The surface covered by the binder combined a helical face, a neighboring strand and the loops around them. It belonged to the rhodanese domain of human dual specificity protein phosphatase 2, and the binder was a nanobody (VHH) of 116 residues. All structures and binding outcomes were computed rather than measured.

Target sequence: EAERTLLLDCRPFLAFCRRHVRAARPVPWNALLRRRARGPPAAVLACLLPDRALRTRLVRGELARAVVLDEGSASVAELRPDSPAHVLLAALLHETRAGPTAVYFLRGGFDGFQGCCPDLCS

Starting nanobody: QLQLVESGGGLVQAGGSLRLSCTASGSSFLMGWFRQGPGKEREFVAYIFWSSGSTYYADSVKGRFTISRDNAKNTLYLQMNSLKSEDTAVYYCAAKELGQRGFGVWGKGTRVTVSS

The predicted pose of the binder on its target:
Amino acid sequence: EAERTLLLDCRPFLAFCRRHVRAARPVPWNALLRRRARGPPAAVLACLLPDRALRTRLVRGELARAVVLDEGSASVAELRPDSPAHVLLAALLHETRAGPTAVYFLRGGFDGFQGCCPDLCS
Amino acid sequence: QLQLVESGGGLVQAGGSLRLSCTASGSSFLMGWFRQGPGKEREFVAYIFWSSGSTYYADSVKGRFTISRDNAKNTLYLQMNSLKSEDTAVYYCAAKELGQRGFGVWGKGTRVTVSS
Repeated sequence: EAERTLLLDCRPFLAFCRRHVRAARPVPWNALLRRRARGPPAAVLACLLPDRALRTRLVRGELARAVVLDEGSASVAELRPDSPAHVLLAALLHETRAGPTAVYFLRGGFDGFQGCCPDLCS
Repeated sequence: QLQLVESGGGLVQAGGSLRLSCTASGSSFLMGWFRQGPGKEREFVAYIFWSSGSTYYADSVKGRFTISRDNAKNTLYLQMNSLKSEDTAVYYCAAKELGQRGFGVWGKGTRVTVSS
């Protein structure tokens, strides 16, 4: 369909497993990936979004929206530059720069979402 | 609201150099320069990834233009060397904000004229 949303969860994997927004995908993040996250945006995106078919669709502009969330940051200004959410947002913005995909950060993160929309979590 | 103000445009002889500046009221993840020549569509020149400092250039300016930034001053620069008459254009500073398709924040532009 015309509206396709990719929801990316930058919380630790164990937190994701306990509860997460329905249809969200966990983003891998660890000390090794932190070191690799300083590379070119395409390489960073390959590390954080390892599903190649999904990456290809994203880069081709076949998704309408990519949304990044973390634990509960109220805004992008609160993100440390070395955090997974900041790193992923930067890579996504670069890789979608020429196409129609809008990149979004969920204000309030998972904590805010589950408070207002618990039925959409599993 | 992010605001962008360009400066540094002017008249320069072919082969010369010029440095453009863009002062931003805040920071953004992706900022860059575009240009629009007489009778032409606006085209990409260069952009810089604010967090990493990675740079990207249009083929027509590679090796001649250098984009850089000063994070403390929220200022983006474009150093233009070996200028050619085809570089004559209005140069725009632009930023891509979250939630926007493409670059959604633009300056008013600064004119660069390259004479023979």

Residues were numbered sequentially along each chain, not by an antibody scheme. Each round mutated the best design so far, called the baseline.

## Round 1: G99E and F103Q

Binder Gly99 formed a backbone-to-backbone hydrogen bond with target Val103, while binder Phe103 had no consistent partner. With G99E and F103Q, predicted affinity declined, and the baseline stood. The variant could not be placed reliably on the target, so its contacts offered no explanation.

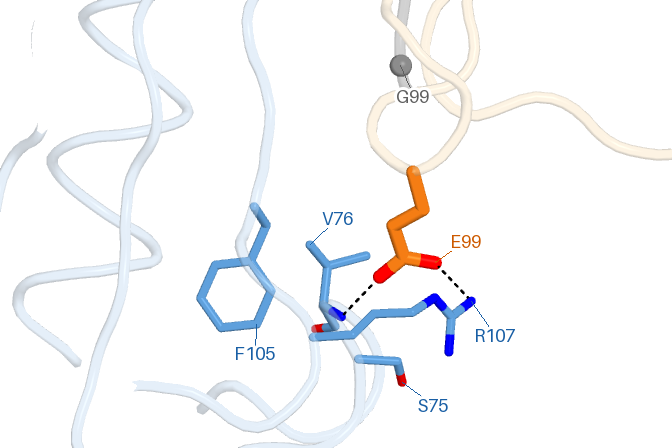
G99E near target Ser75, Val76, Phe105 and Arg107, with the old binder overlaid on the new pose, the old side chain gray, the new one orange and target residues blue. Throughout, dashed lines are the polar contacts of just the one model drawn; only those that persist from model to model count as bonds in the text.

## Round 2: Y56H

Binder Tyr56 rested against target Pro41 and His94. Predicted affinity after Y56H was probably reduced, and tyrosine was retained. No dependable pose emerged, though the smaller, more polar imidazole may have covered this patch less well.

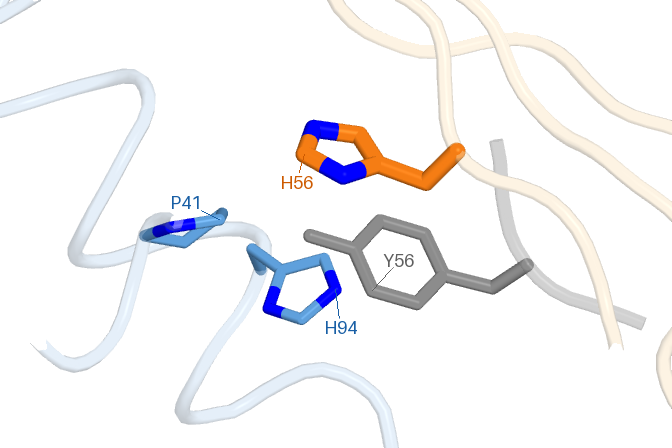
Y56H beside target Pro41 and His94.

## Round 3: F29T and G99F

Binder Phe29 lay on a largely hydrophobic patch of target Val76, His86, Leu89, Ala90 and Leu93, and binder Gly99 bonded to the target strand. According to the model, F29T with G99F likely diminished binding, and both were discarded. The binding geometry was uncertain. Threonine would plausibly bury less of the patch than a phenyl ring, but its effect could not be separated from that of G99F.

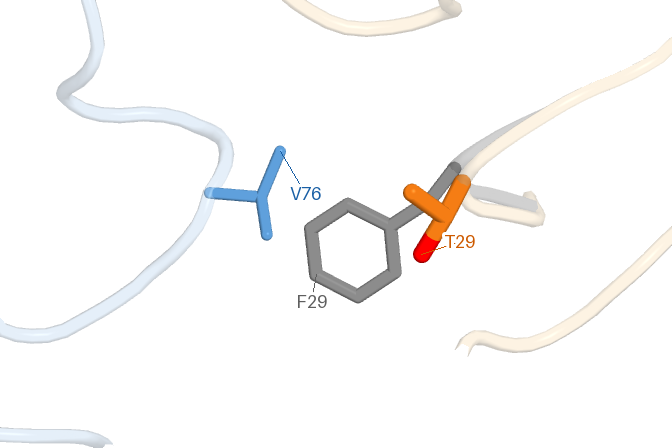
F29T near target Val76, with the old binder overlaid on the new pose.

## Round 4: K96R and Q100Y

Binder Lys96 leaned on target Leu93 and Arg97, while binder Gln100 only grazed target Thr101 and Ala102. For K96R with Q100Y, the computed result was a large gain in binding, and the pair entered the baseline.

Arg96 kept the lysine's packing and added hydrogen bonds to target Thr96 and the backbones of target Leu93 and Thr101. Tyr100 remained peripheral, and binder Tyr56 and Leu98 lost contact with target Pro41 and Val76, respectively. A guanidinium group can donate hydrogen bonds in several directions, which offered a plausible explanation, although neither mutation was tested alone.

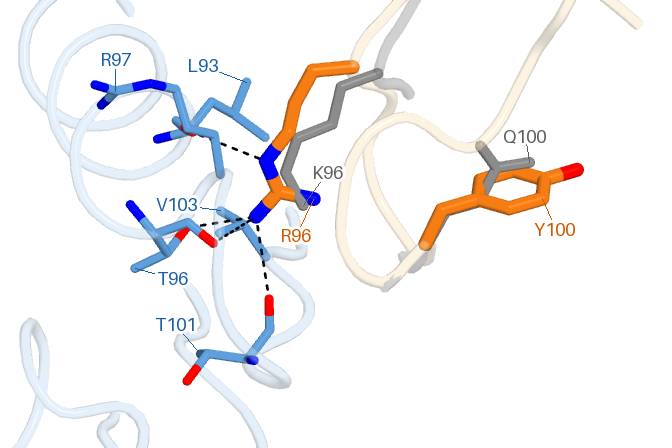
K96R and Q100Y with target Leu93, Thr96, Arg97, Thr101 and Val103.

## Round 5: F29Y, Y47E, Y56Q and R101F

Binder Phe29 covered the hydrophobic patch, and binder Tyr47 packed against and hydrogen-bonded to target His94 and Arg97. Binder Tyr56 also touched that histidine, while binder Arg101 lay against target Pro100 and bonded to its backbone. In the modelled complex, the fourfold mutant bound far less favorably and was dropped.

Glu47 formed a salt bridge and Gln56 a hydrogen bond with target Arg97, but both left target His94. Tyr29 lost target Val76, which binder Leu98 regained, and Phe101 touched target Pro100 and Thr101 without a hydrogen bond. The new polar contacts may have been poor compensation for lost aromatic packing.

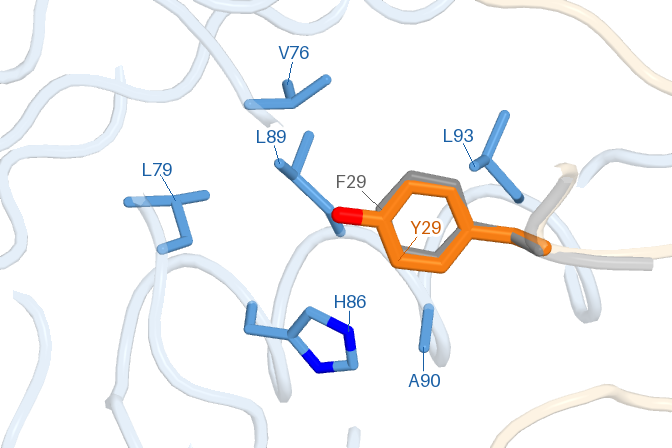
F29Y among target Val76, Leu79, His86, Leu89, Ala90 and Leu93.

## Round 6: S52T, G99E, F103Q and G104N

In the binder, Ser52 and Gly104 had no regular partners, Gly99 bonded to target Val103, and Phe103 brushed target Arg97. In silico, the four mutations slightly improved affinity, and all were carried forward.

The pose shifted. Thr52 met target Pro81, Glu99 formed a salt bridge with target Arg107, and Gln103 touched target Ala102 and bonded to the backbone of target Pro100. Asn104 stayed free. Binder Leu30, Phe44 and Ser51 gained contacts, while binder Phe29, Tyr47 and Phe49 gave some up. Because G99E and F103Q had fared worse in round 1, their effect apparently depended on the surrounding sequence.

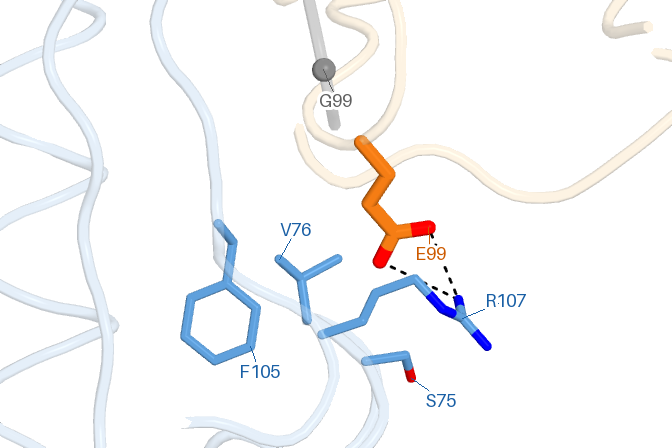
G99E with target Ser75, Val76, Phe105 and Arg107, the old binder superimposed on the new pose.

## Round 7: Y47F

Binder Tyr47 hydrogen-bonded to target His94 and packed against it and target Arg97. Predicted affinity after Y47F was greatly reduced, so the baseline held. The model found no trustworthy pose. Since the mutation removed only a hydroxyl group, the bond to histidine probably helped to anchor the nanobody.

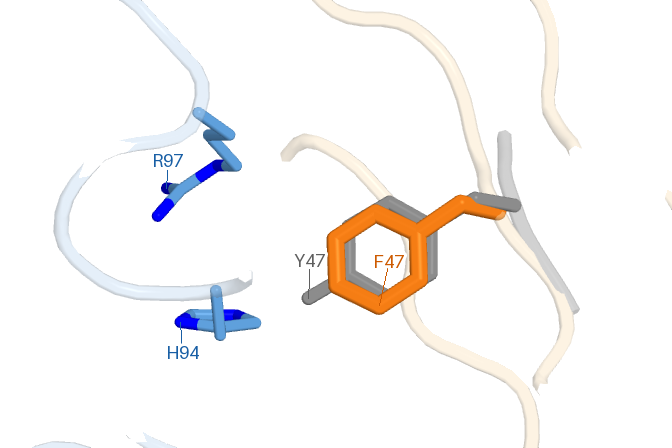
Y47F beside target His94 and Arg97.

## Round 8: Y56W

In this baseline, binder Tyr56 again touched both target Pro41 and His94. The model indicated that Y56W likely weakened binding by a wide margin, and it was rejected. The variant's placement was unreliable. Together with Y56H, this suggested that the site suited tyrosine's size and shape, and that an aromatic ring alone was insufficient.

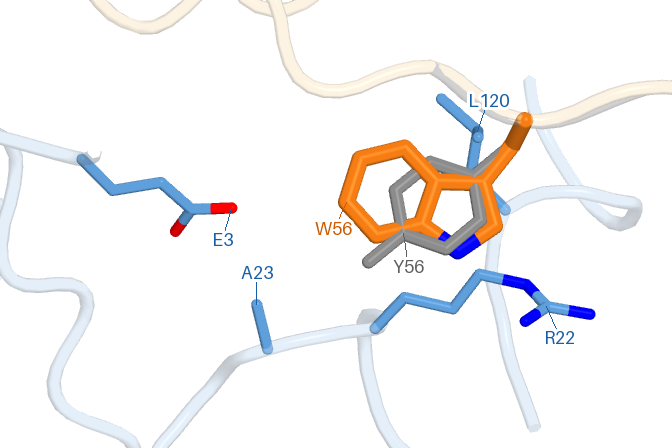
Y56W with target Glu3, Arg22, Ala23 and Leu120, the old binder overlaid on the new pose.

## Round 9: E97N

Binder Glu97 made only glancing contact with target Val103. E97N produced a gain in predicted binding and joined the baseline.

Asn97 itself scarcely reached target Val76, but its neighbors changed. Binder Arg96 bonded to the backbone of target Thr96, and binder Leu98 and Glu99 gained packing on target Leu89 and Val76, respectively. Hydrogen bonds from binder Ser51 to target His86 and binder Arg101 to target Tyr104 disappeared. A shorter, neutral side chain may have let the loop settle more closely.

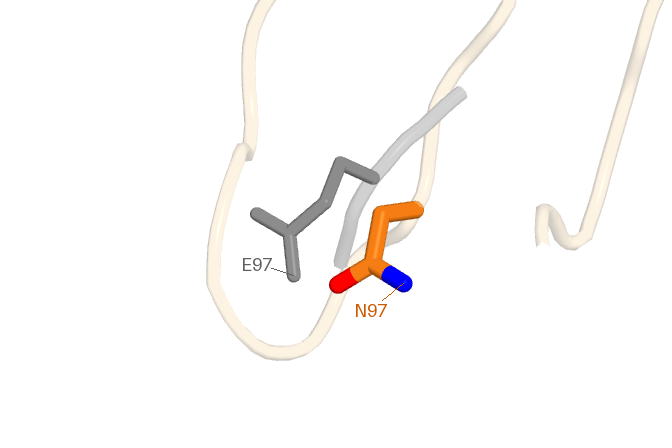
E97N, with no target residue near enough to be drawn.

## Round 10: S51A

Binder Ser51 now only skimmed target His86. In simulations, the S51A variant bound about as favorably as the baseline, and serine stayed. Ala51 had no lasting contact, and packing on target Val76 passed from binder Glu99 to Leu98. The serine hydroxyl seemed to contribute little.

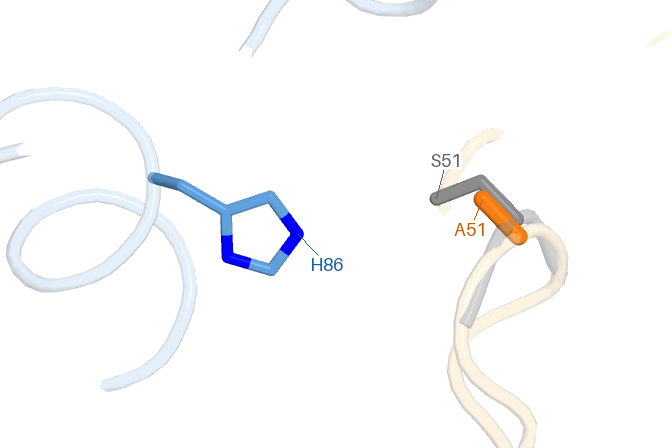
S51A near target His86.

## Round 11: F29L, L30M, L98A and E99D

Binder Phe29 touched target Val76, His86 and Leu93, the last shared with binder Leu30. Binder Leu98 packed against target Leu89, Leu93 and Val103, and binder Glu99 against target Ser75, Val76 and Arg107. With the four mutations, computed affinity declined, and none was kept.

Leu29 lost target His86, Met30 kept target Leu93, and Asp99 no longer reached target Arg107. Binder Ala98 retained a backbone bond to target Phe105 but traded the leucine's packing partners for target Tyr104. Shorter side chains plausibly cost more than new contacts elsewhere repaid, though no single mutation could be blamed.

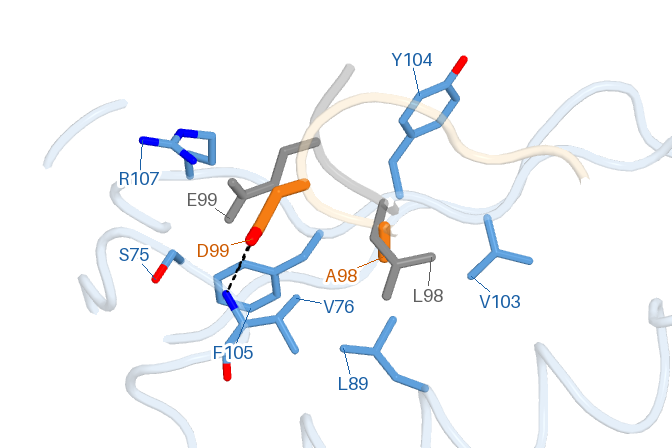
E99D and L98A with target Ser75, Val76, Leu89, Val103, Tyr104, Phe105 and Arg107.

## Round 12: R101N

Binder Arg101 had only marginal contact with target Tyr104. Predicted affinity after R101N was slightly improved, and the mutation was adopted. Asn101 touched the same residue just as lightly, so the contacts did not explain the gain.

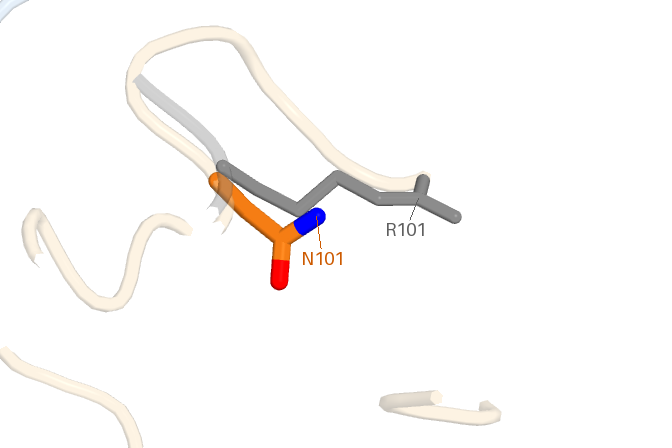
R101N, with no target residue close enough to appear.

## Round 13: N104Y

Binder Asn104 lay at the fringe of target Arg97. By the model's account, N104Y likely enhanced binding, and it entered the baseline. The new tyrosine packed against that arginine and hydrogen-bonded to its backbone. Binder Tyr56 also reached the arginine, and binder Tyr100 bonded to target Arg107. A broad ring with a polar tip probably suited both the arginine's long side chain and its accessible backbone.

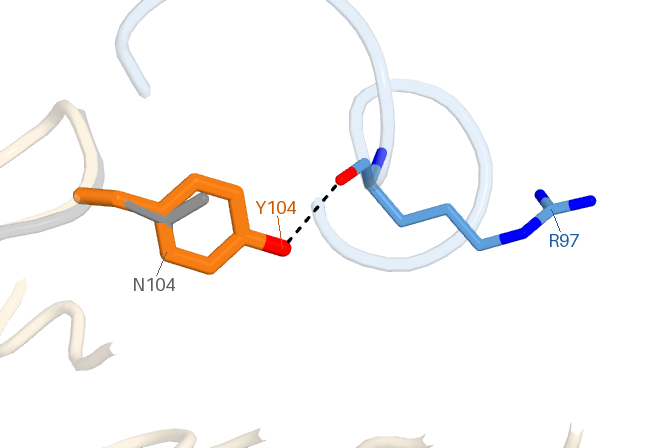
N104Y beside target Arg97.

## Round 14: R96K, Y100M, G102P and Q103F

All four binder residues made hydrogen bonds: Arg96 to target Thr96 and Thr101, Tyr100 to target Arg107, Gly102 to the backbone of target Val103, and Gln103 to that of target Pro100. Mutating them together gave a large loss in predicted binding, and the baseline stood.

No convincing pose was obtained. Proline lacks an amide hydrogen and restricts the backbone, while methionine and phenylalanine lack the polar groups they replaced. Disruption of the hydrogen-bond network was therefore a reasonable inference, with each mutation's share unknown.

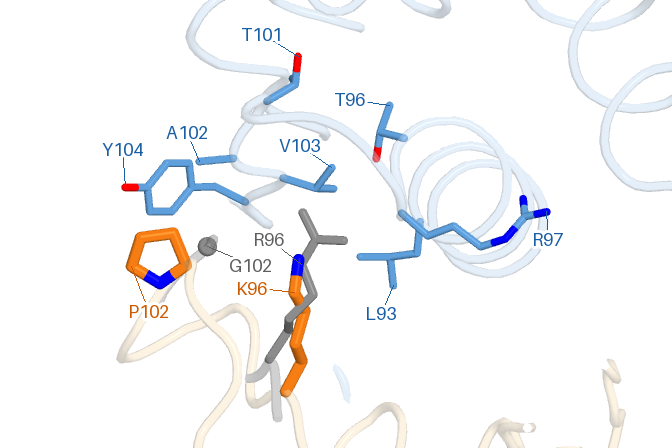
R96K and G102P with target Leu93, Thr96, Arg97, Thr101, Ala102, Val103 and Tyr104.

## The resulting design

The best design came from round 13 and carried S52T, K96R, E97N, G99E, Q100Y, R101N, F103Q and G104Y relative to the start. Its predicted binding was far better than the starting nanobody's, and its interface was modelled with confidence.

Final nanobody: QLQLVESGGGLVQAGGSLRLSCTASGSSFLMGWFRQGPGKEREFVAYIFWSTGSTYYADSVKGRFTISRDNAKNTLYLQMNSLKSEDTAVYYCAARNLEYNGQYVWGKGTRVTVSS

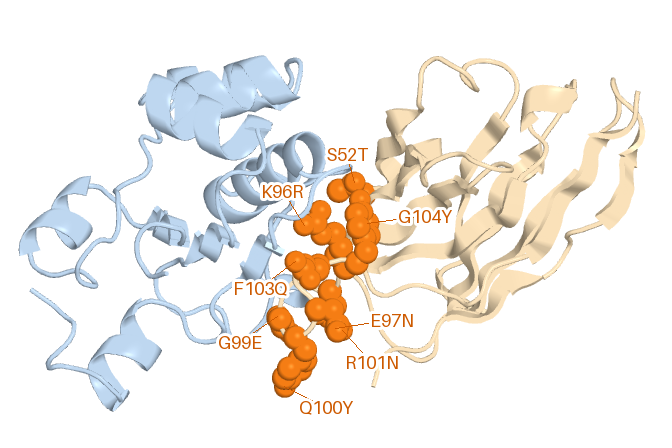
The whole final complex, with the target pale blue, the binder pale orange and side chains that differ from the start as orange spheres.

## What the predictions favored

The predictions favored large hydrophobic side chains, phenylalanine at binder position 29 and leucine at 98, over target Val76, Leu89 and Leu93, although these positions were only mutated in combinations. Around target His94 and Arg97 they favored tyrosines at binder positions 47, 56 and 104, each supported by single mutations.

Along the target strand and its loops, the preferred binder had Arg96 and Gln103 bonding to the target backbone, Gly102 pairing with target Val103, and Glu99 and Tyr100 meeting target Arg107. That evidence also came from grouped mutations. At the lightly engaged binder positions 97 and 101, neutral asparagine was preferred to the original charged residues, only slightly so at 101.

The changes to avoid, on these predictions, were removing the hydroxyl at binder position 47, replacing Tyr56 with tryptophan or probably histidine, and combinations that shrank the hydrophobic anchors or stripped hydrogen bonds from the loop spanning binder positions 96 to 103.